Side-chain swaps in a nanobody modelled against ribosomal protein uS15

The most distinctive residue of the site was an arginine one position short of the target's C terminus, in a loop beside helices rich in basic and hydrophobic side chains. The target was small ribosomal subunit protein uS15 from Alphaproteobacteria, and the binder was a 123-residue nanobody. All structures and binding outcomes described here were computed predictions, and none was measured.

Target sequence: MSVTKERKSELIKEYKTTEQDNGGSAASQVAVLTERIRNLTEHMKNNHKDLHSRRGLTQMVNRRKKLLAYIKKNSVSEYEELIKKLGLRK

Starting nanobody: QVKLEESGGGSVQAGGSLRLSCAASGHTFSIYSMGWFRQVPGKEREGVARIGLFLDEIWYADSVRDRFTISQDNAKNTVYLQMNSLKLEDTAIYYCTLYDILSVEDDEEPLVWGQGTQVTVSS

Predicted complex (target, then binder):
Amino acid sequence: MSVTKERKSELIKEYKTTEQDNGGSAASQVAVLTERIRNLTEHMKNNHKDLHSRRGLTQMVNRRKKLLAYIKKNSVSEYEELIKKLGLRK
Amino acid sequence: QVKLEESGGGSVQAGGSLRLSCAASGHTFSIYSMGWFRQVPGKEREGVARIGLFLDEIWYADSVRDRFTISQDNAKNTVYLQMNSLKLEDTAIYYCTLYDILSVEDDEEPLVWGQGTQVTVSS
């Protein structure tokens, strides 16, 4: 949540793996999930009582881990470049 | 930086119970998970239990399942480890741990460790 349609399109364009990738690739999904996670984390700094948001965050973080594990299994170099570009901590 | 302070360790006869406590202070993370490791002298540290204070996810090592219970008090940033039916092999230094749940890989390595509290089980 809290990722606009325009922002999503920007992330898909920036992180697509081919020119034909319209947002279905694992890398594009990780980029969108990362933005959603960051937005929800900022929301929760001021709304720490929101249990629905807490569970949603867990689901997105776990989804991102699975997608990143898939990317790493296929190409360690692509995985390393992606996490560096997104500023993610191992 | 986050500080973890353990308490509740001590000596007990086999079959007895102990309750460990760990209070987290000074943390700047909005979300994290906490747990317990133990170390028998001369052996590597091993995970015992983990709970996401924020996420309500609980894990136990097979060796302690059904005997140990991890719980939390979010109002006090405190996790507990209730240890029942203690065995001689449970003798170890028990460490409170804290993890960064935003890590992109499986977070098997704790970010913060407590100083440890000794648990000694005697026959």
């Amino acid at each position: 949540m809290s990722v606009t349609k325009e922002r999503k399109s920007e992330l898909i364009k920036e992180y697509k793996t081919t020119e034909q990738d319209n947002g279905g690739s694992a890398a594009s999904q990780v980029a969108v999930l990362t933005e959603r996670i960051r937005n929800l984390t900022e929301h929760m700094k001021n709304n720490h009582k929101d249990l629905h948001s807490r569970r949603g965050l867990t689901q997105m973080v776990n989804r991102r881990k699975k997608l990143l594990a898939y990317i790493k299994k296929n190409s360690v170099s692509e995985y390393e470049e992606l996490i560096k570009k997104l500023g993610l901590r191992k | 930086q986050v500080k973890l302070e353990e308490s509740g360790g001590g000596s007990v006869q086999a079959g007895g119970s102990l309750r460990l406590s760990c209070a987290a202070s000074g943390h700047t993370f909005s979300i994290y998970s906490m747990g317990w490791f133990r170390q028998v002298p001369g052996k590597e540290r091993e995970g015992v239990a983990r709970i996401g204070l924020f996420l309500d996810e609980i894990w136990y090592a097979d060796s302690v399942r059904d005997r140990f219970t991890i719980s939390q008090d979010n109002a006090k940033n405190t996790v507990y480890l209730q240890m029942n039916s203690l065995k001689l092999e449970d003798t170890a230094i028990y460490y409170c741990t804290l993890y960064d749940i935003l890590s992109v890989e499986d977070d098997e390595e704790p970010l913060v460790w407590g100083q440890g509290t000794q648990v000694t089980v005697s026959s």

Numbering ran sequentially along each chain, without an antibody scheme. In the starting model, the nanobody's I31 in CDR1 lay against the target's L57, while F54 and L55 in CDR2 met the target's M44, R54 and T58. In CDR3, D100 and V104 engaged that arginine, R89, and E105 reached the target's K72, Y79 and K90. Each design was made by swapping nanobody residues in the best design so far, the incumbent, and was compared with it.

1. L55H in CDR2, with I101W in CDR3, was flagged for a predicted loss of affinity. L55 had rested on the target's T58, whereas I101 had only grazed its V61. The design could not be placed reliably, so neither swap could be singled out, and the starting nanobody remained the incumbent.

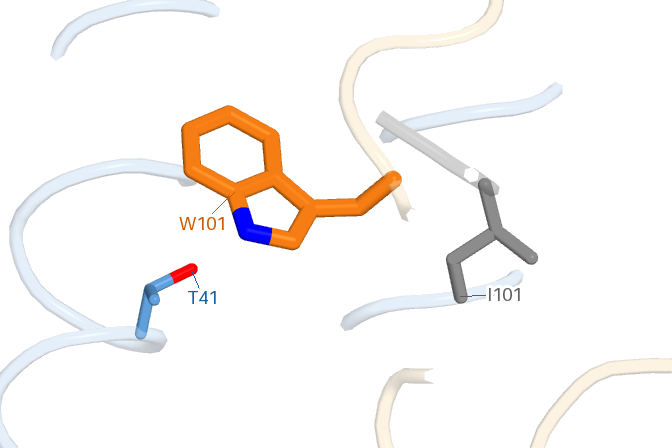
I101W near the target's T41, with the variant laid onto the earlier pose, the old side chain gray, the new one orange and target residues blue. Here and below, any dashes link polar atoms that lie close in one sampled model; the text goes by what most predictions agree on, which may be fewer bonds.

2. The reading on S103W and L111I, both in CDR3, was a probable loss of affinity. S103 had brushed the target's K65, R89 and K90, and L111 its R89. No dependable pose emerged to explain the result, although tryptophan may have been too bulky to replace serine.

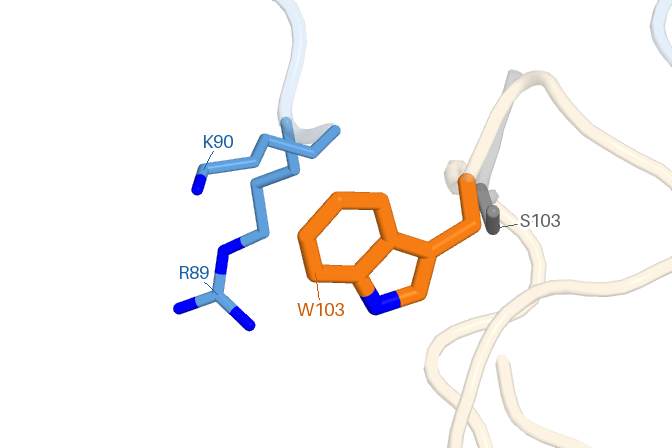
S103W with the target's R89 and K90.

3. Introducing I31F in CDR1 improved predicted binding. The isoleucine had lain against the target's L57; the phenylalanine kept that contact and extended to T41 and M44, while the nanobody's L102 also settled against T41. The broader ring probably covered this largely nonpolar helical surface more fully. This design became the incumbent.

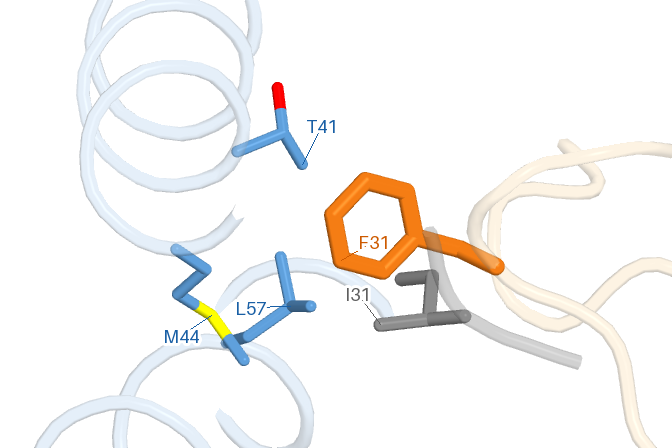
I31F with the target's T41, M44 and L57.

4. I101P drew a flag for lower predicted affinity. The isoleucine had skimmed the target's L57 and V61, and the proline skimmed only V61. The nanobody's V104 gained a backbone hydrogen bond with the target's R89, but F31 lost the target's L57 and L102 lost its T41, which may have outweighed that gain.

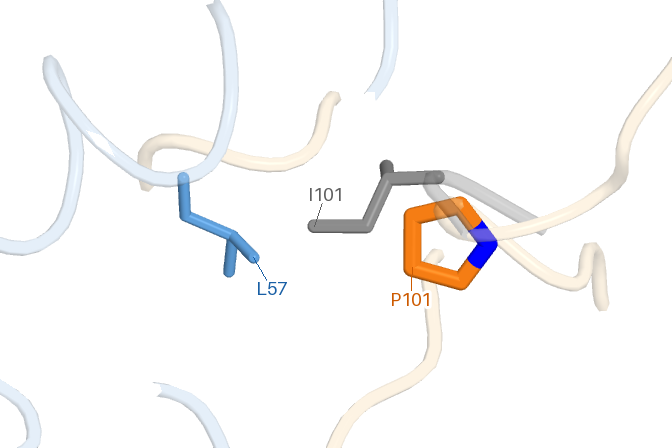
I101P with the target's L57.

5. For I101P together with L102D, the model suggested a probable gain in affinity. The pose shifted, and P101 now lay against the target's I37 and T41 and took over the backbone hydrogen bond to R64 from position 102. Where leucine had covered the target's T41 and L57, D102 formed a salt bridge with R38, touched L88 and paired backbones with R89. The nanobody's F29 and F31 reached the target's K45, and L53 reached its L57, although F54 left M44.

Since proline alone had fared worse, the aspartate evidently mattered, plausibly by meeting a positive charge, but it was not tested without the proline. Both swaps passed into the incumbent.

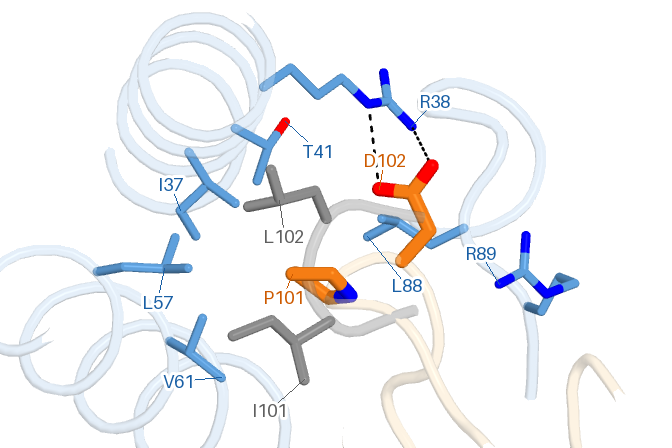
L102D and I101P with the target's I37, R38, T41, L57, V61, L88 and R89, the old binder laid onto the new pose.

6. Introducing F54S and S103G left predicted binding about the same. F54 had covered the target's R54, R55 and T58, whereas serine scarcely reached T58, and glycine gave up the hydrogen bond from S103 to the target's R89. A new backbone hydrogen bond from the nanobody's S30 to the target's R54 may have compensated. The incumbent stood.

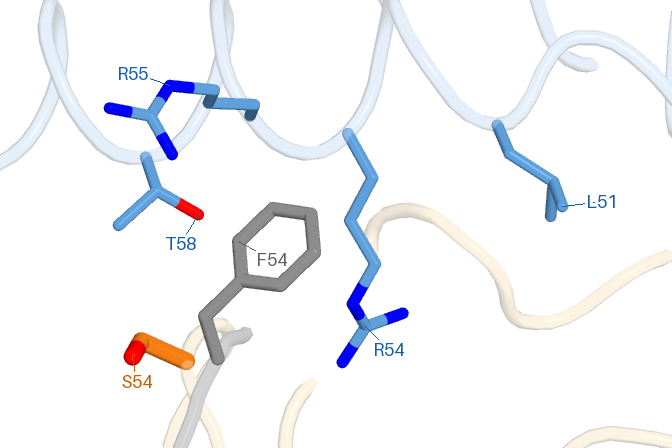
F54S with the target's L51, R54, R55 and T58.

7. F54Y with S103T was flagged for a predicted decline in affinity. The tyrosine lay on the target's M44 instead of R54, R55 and T58, and the threonine lost serine's hydrogen bond to R89. The nanobody's D102 gained a salt bridge with the target's R64. Because the previous design had shed similar contacts without penalty, those losses did not fully explain the decline.

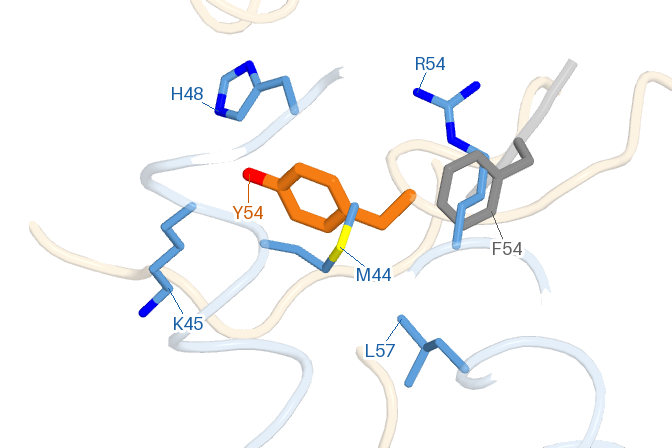
F54Y with the target's M44, K45, H48, R54 and L57, the old binder laid onto the new pose.

8. The reading on E108G in CDR3 was a large predicted gain in affinity. The glutamate had leaned on the target's K90, which glycine hardly touched. However, the nanobody's E109 now paired backbones with K90, and L111 settled against the target's R89. Glycine's flexibility probably let the loop fit more closely around the target's tail. The swap was carried into the incumbent.

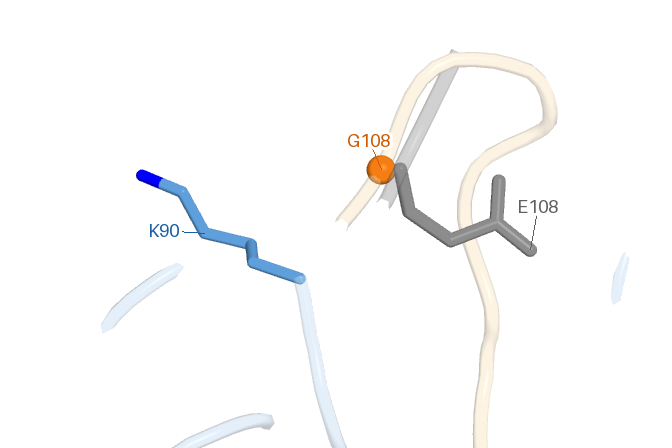
E108G with the target's K90.

9. Introducing L111E weakened predicted binding. The leucine's packing against the target's R89 gave way to a salt bridge, but in CDR1, F29 lost the target's K45 and F31 lost its T41 and M44. A complementary charge was thus insufficient, perhaps because it came at the expense of packing elsewhere.

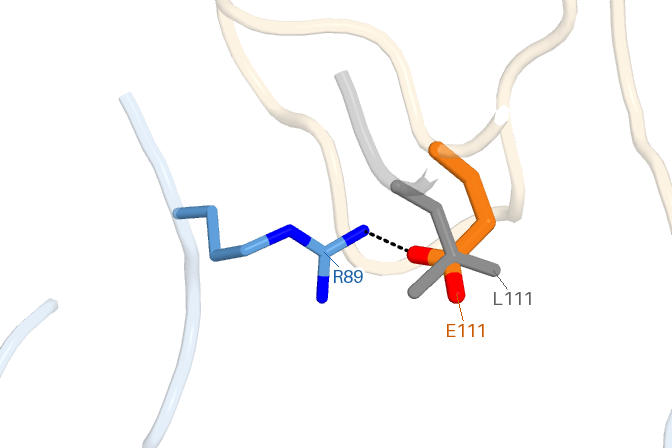
L111E with the target's R89.

10. E105K was flagged for a large predicted loss of affinity. The glutamate had formed a salt bridge with the target's K72, hydrogen-bonded to Y79 and lain against K90. With lysine, no reliable pose was found, most likely because a positive charge had been introduced beside the target's own lysines.

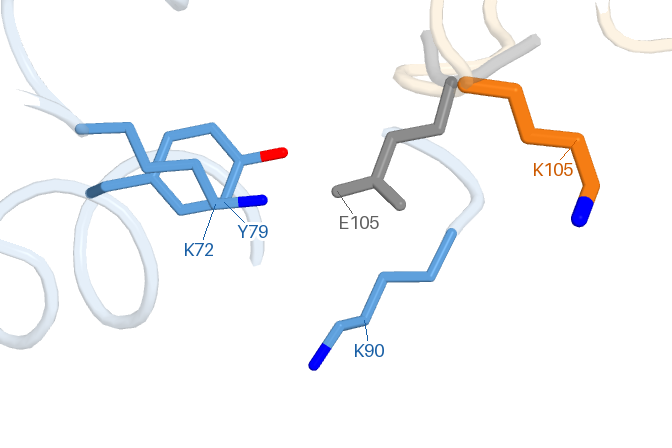
E105K with the target's K72, Y79 and K90.

11. For F29Y in CDR1, the model suggested no real difference in affinity. Both rings rested on the target's K45, and the added hydroxyl appeared to contribute nothing. The incumbent kept its phenylalanine.

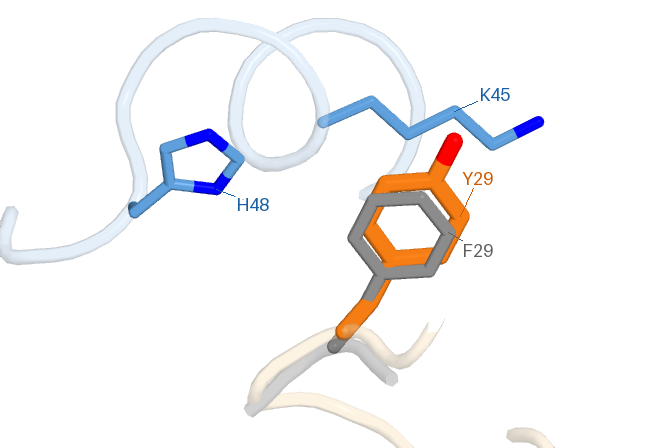
F29Y with the target's K45 and H48.

12. Introducing D102Y brought a steep decline in predicted binding. The aspartate's links to the target's R38, L88 and R89 disappeared, and the tyrosine lay instead among I37, T41, L57 and V61, hydrogen-bonding to T41 and R64, much as the original leucine had been placed. The nanobody's P101 lost the target's I37, and E57 lost its salt bridge to the target's K65. Extensive packing apparently could not replace the arrangement that aspartate supported.

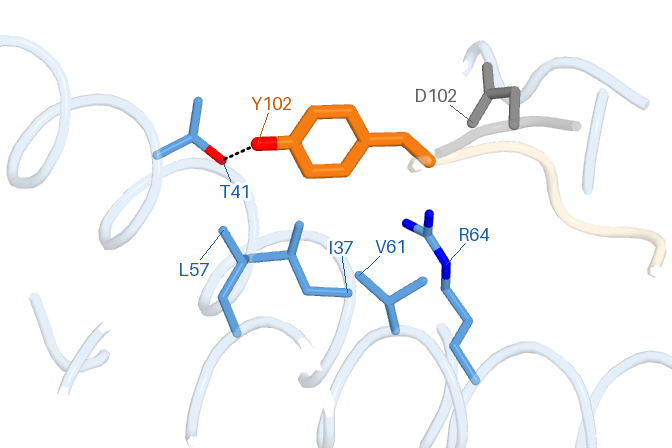
D102Y with the target's I37, T41, L57, V61 and R64, the old binder laid onto the new pose.

13. F31P drew a flag for reduced predicted affinity. The phenylalanine had spanned the target's T41, M44 and K45, whereas proline met T41 and L57. The nanobody's P101 and L111 also lost the target's T41 and R89, respectively. Like the original isoleucine, proline was probably too small to cover this patch.

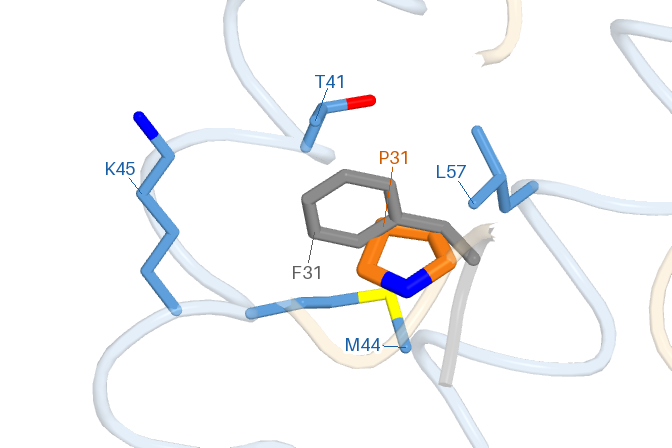
F31P with the target's T41, M44, K45 and L57.

14. The reading on F54Y with D100T was a probable loss of affinity. The tyrosine kept the target's R54 but not T58. The threonine made no stable contact where D100 had formed a salt bridge with the target's R89, and the nanobody's S103 lost its hydrogen bond to that arginine. Removing the charge was a plausible cause, but neither swap was isolated.

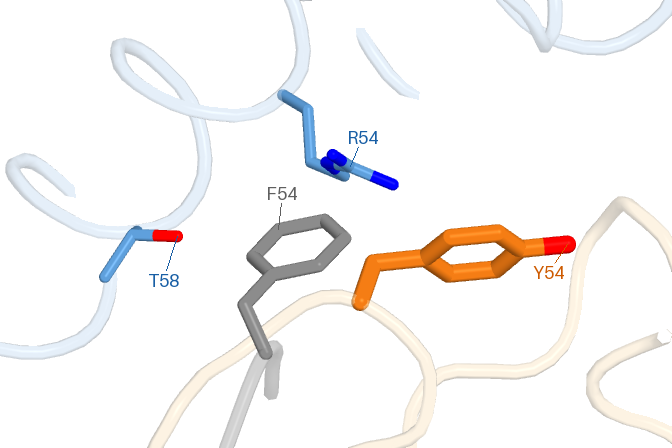
F54Y with the target's R54 and T58.

15. Introducing E57Y in CDR2 and P101Q in CDR3 produced no appreciable shift in predicted binding. The tyrosine forfeited the salt bridge to the target's K65, while glutamine kept proline's contacts with I37, T41 and R64 and added R38. The nanobody's F31 lost its packing, but L55 gained the target's R54, L57 and T58. These changes may have balanced, and the incumbent was retained.

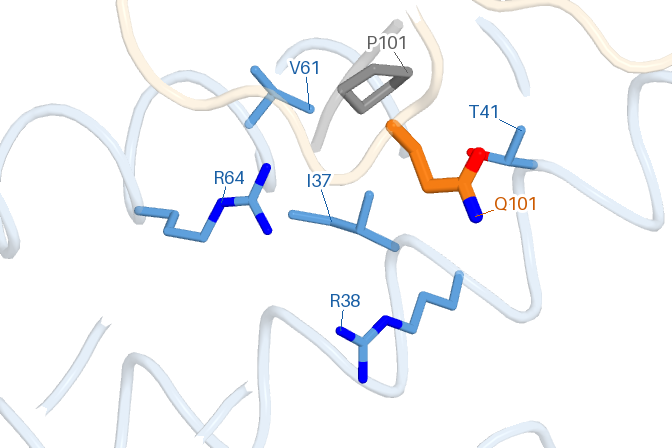
P101Q with the target's I37, R38, T41, V61 and R64.

16. V104A with L111K was flagged for a large predicted drop in affinity. Alanine kept the backbone pairing with the target's R89 but lost valine's hydrophobic contacts with L68 and L88. Lysine still lay against R89, now bringing like charges together, and the nanobody's F31 left the target's T41, M44 and K45. Either swap, or both, could have been responsible.

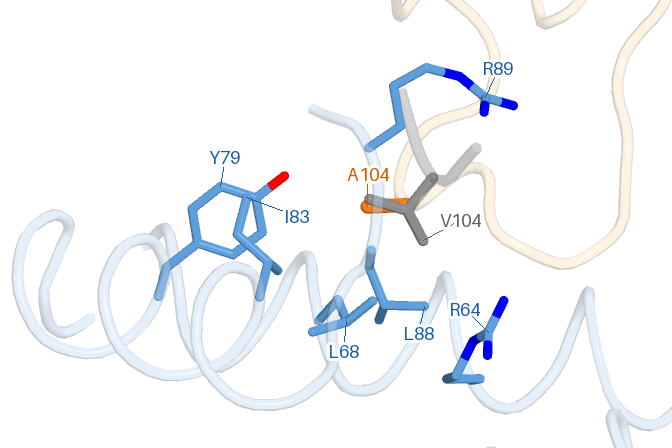
V104A with the target's R64, L68, Y79, I83, L88 and R89.

17. For F29Y with G108P, the model suggested a probable loss of affinity. The tyrosine extended from the target's K45 to M44 and H48, and proline, like glycine, only brushed K90. The nanobody's L111 lost the target's R89, and P101 lost its T41. As F29Y alone had been neutral, the rigid proline was the likelier cause.

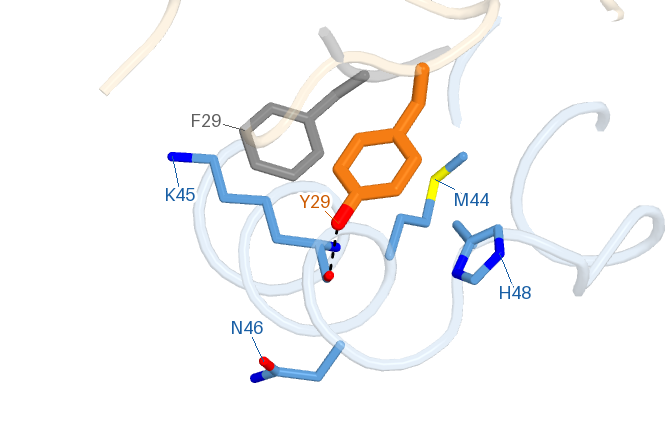
F29Y with the target's M44, K45, N46 and H48.

The best design overall was the eighth, carrying I31F, I101P, L102D and E108G. It was predicted to bind far better than the starting nanobody, and its interface was modelled with confidence.

Final nanobody: QVKLEESGGGSVQAGGSLRLSCAASGHTFSFYSMGWFRQVPGKEREGVARIGLFLDEIWYADSVRDRFTISQDNAKNTVYLQMNSLKLEDTAIYYCTLYDPDSVEDDGEPLVWGQGTQVTVSS

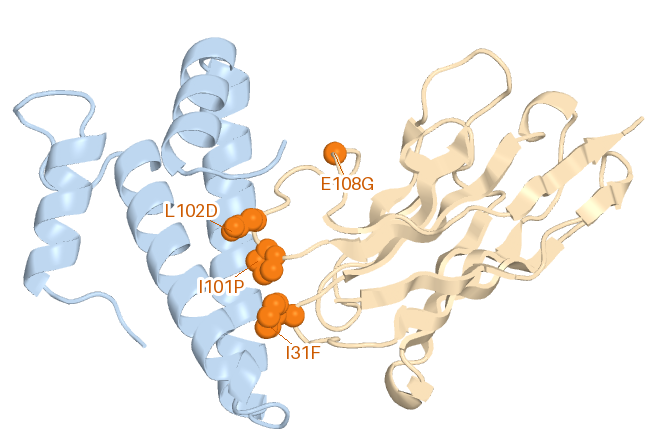
The final complex, with the target pale blue, the binder pale orange and side chains differing from the start as orange spheres.

Taken together, the predictions favored a CDR3 that paired its backbone with the target's R89 and K90 and set acidic side chains against basic ones: D102 against R38, E105 against K72 and, less certainly, D100 against R89. Glycine at nanobody position 108 appeared to ease that fit. The preferred packing residues were phenylalanine at 31 for the target's T41, M44 and K45, leucine at 111 for its R89 and, tentatively, valine at 104 for its L68 and L88. Position 101 accepted proline, or glutamine in a paired swap, alongside D102, while position 29 accepted either ring tested.

The predictions disfavored lysine at nanobody position 105, tyrosine at 102, proline at 31 and glutamate at 111, despite its salt bridge. Evidence against lysine at 111, proline at 108 and tyrosine at 54 came only from paired swaps. Complementary charge on this basic target was therefore favored selectively, where it left the surrounding packing and backbone pairing intact.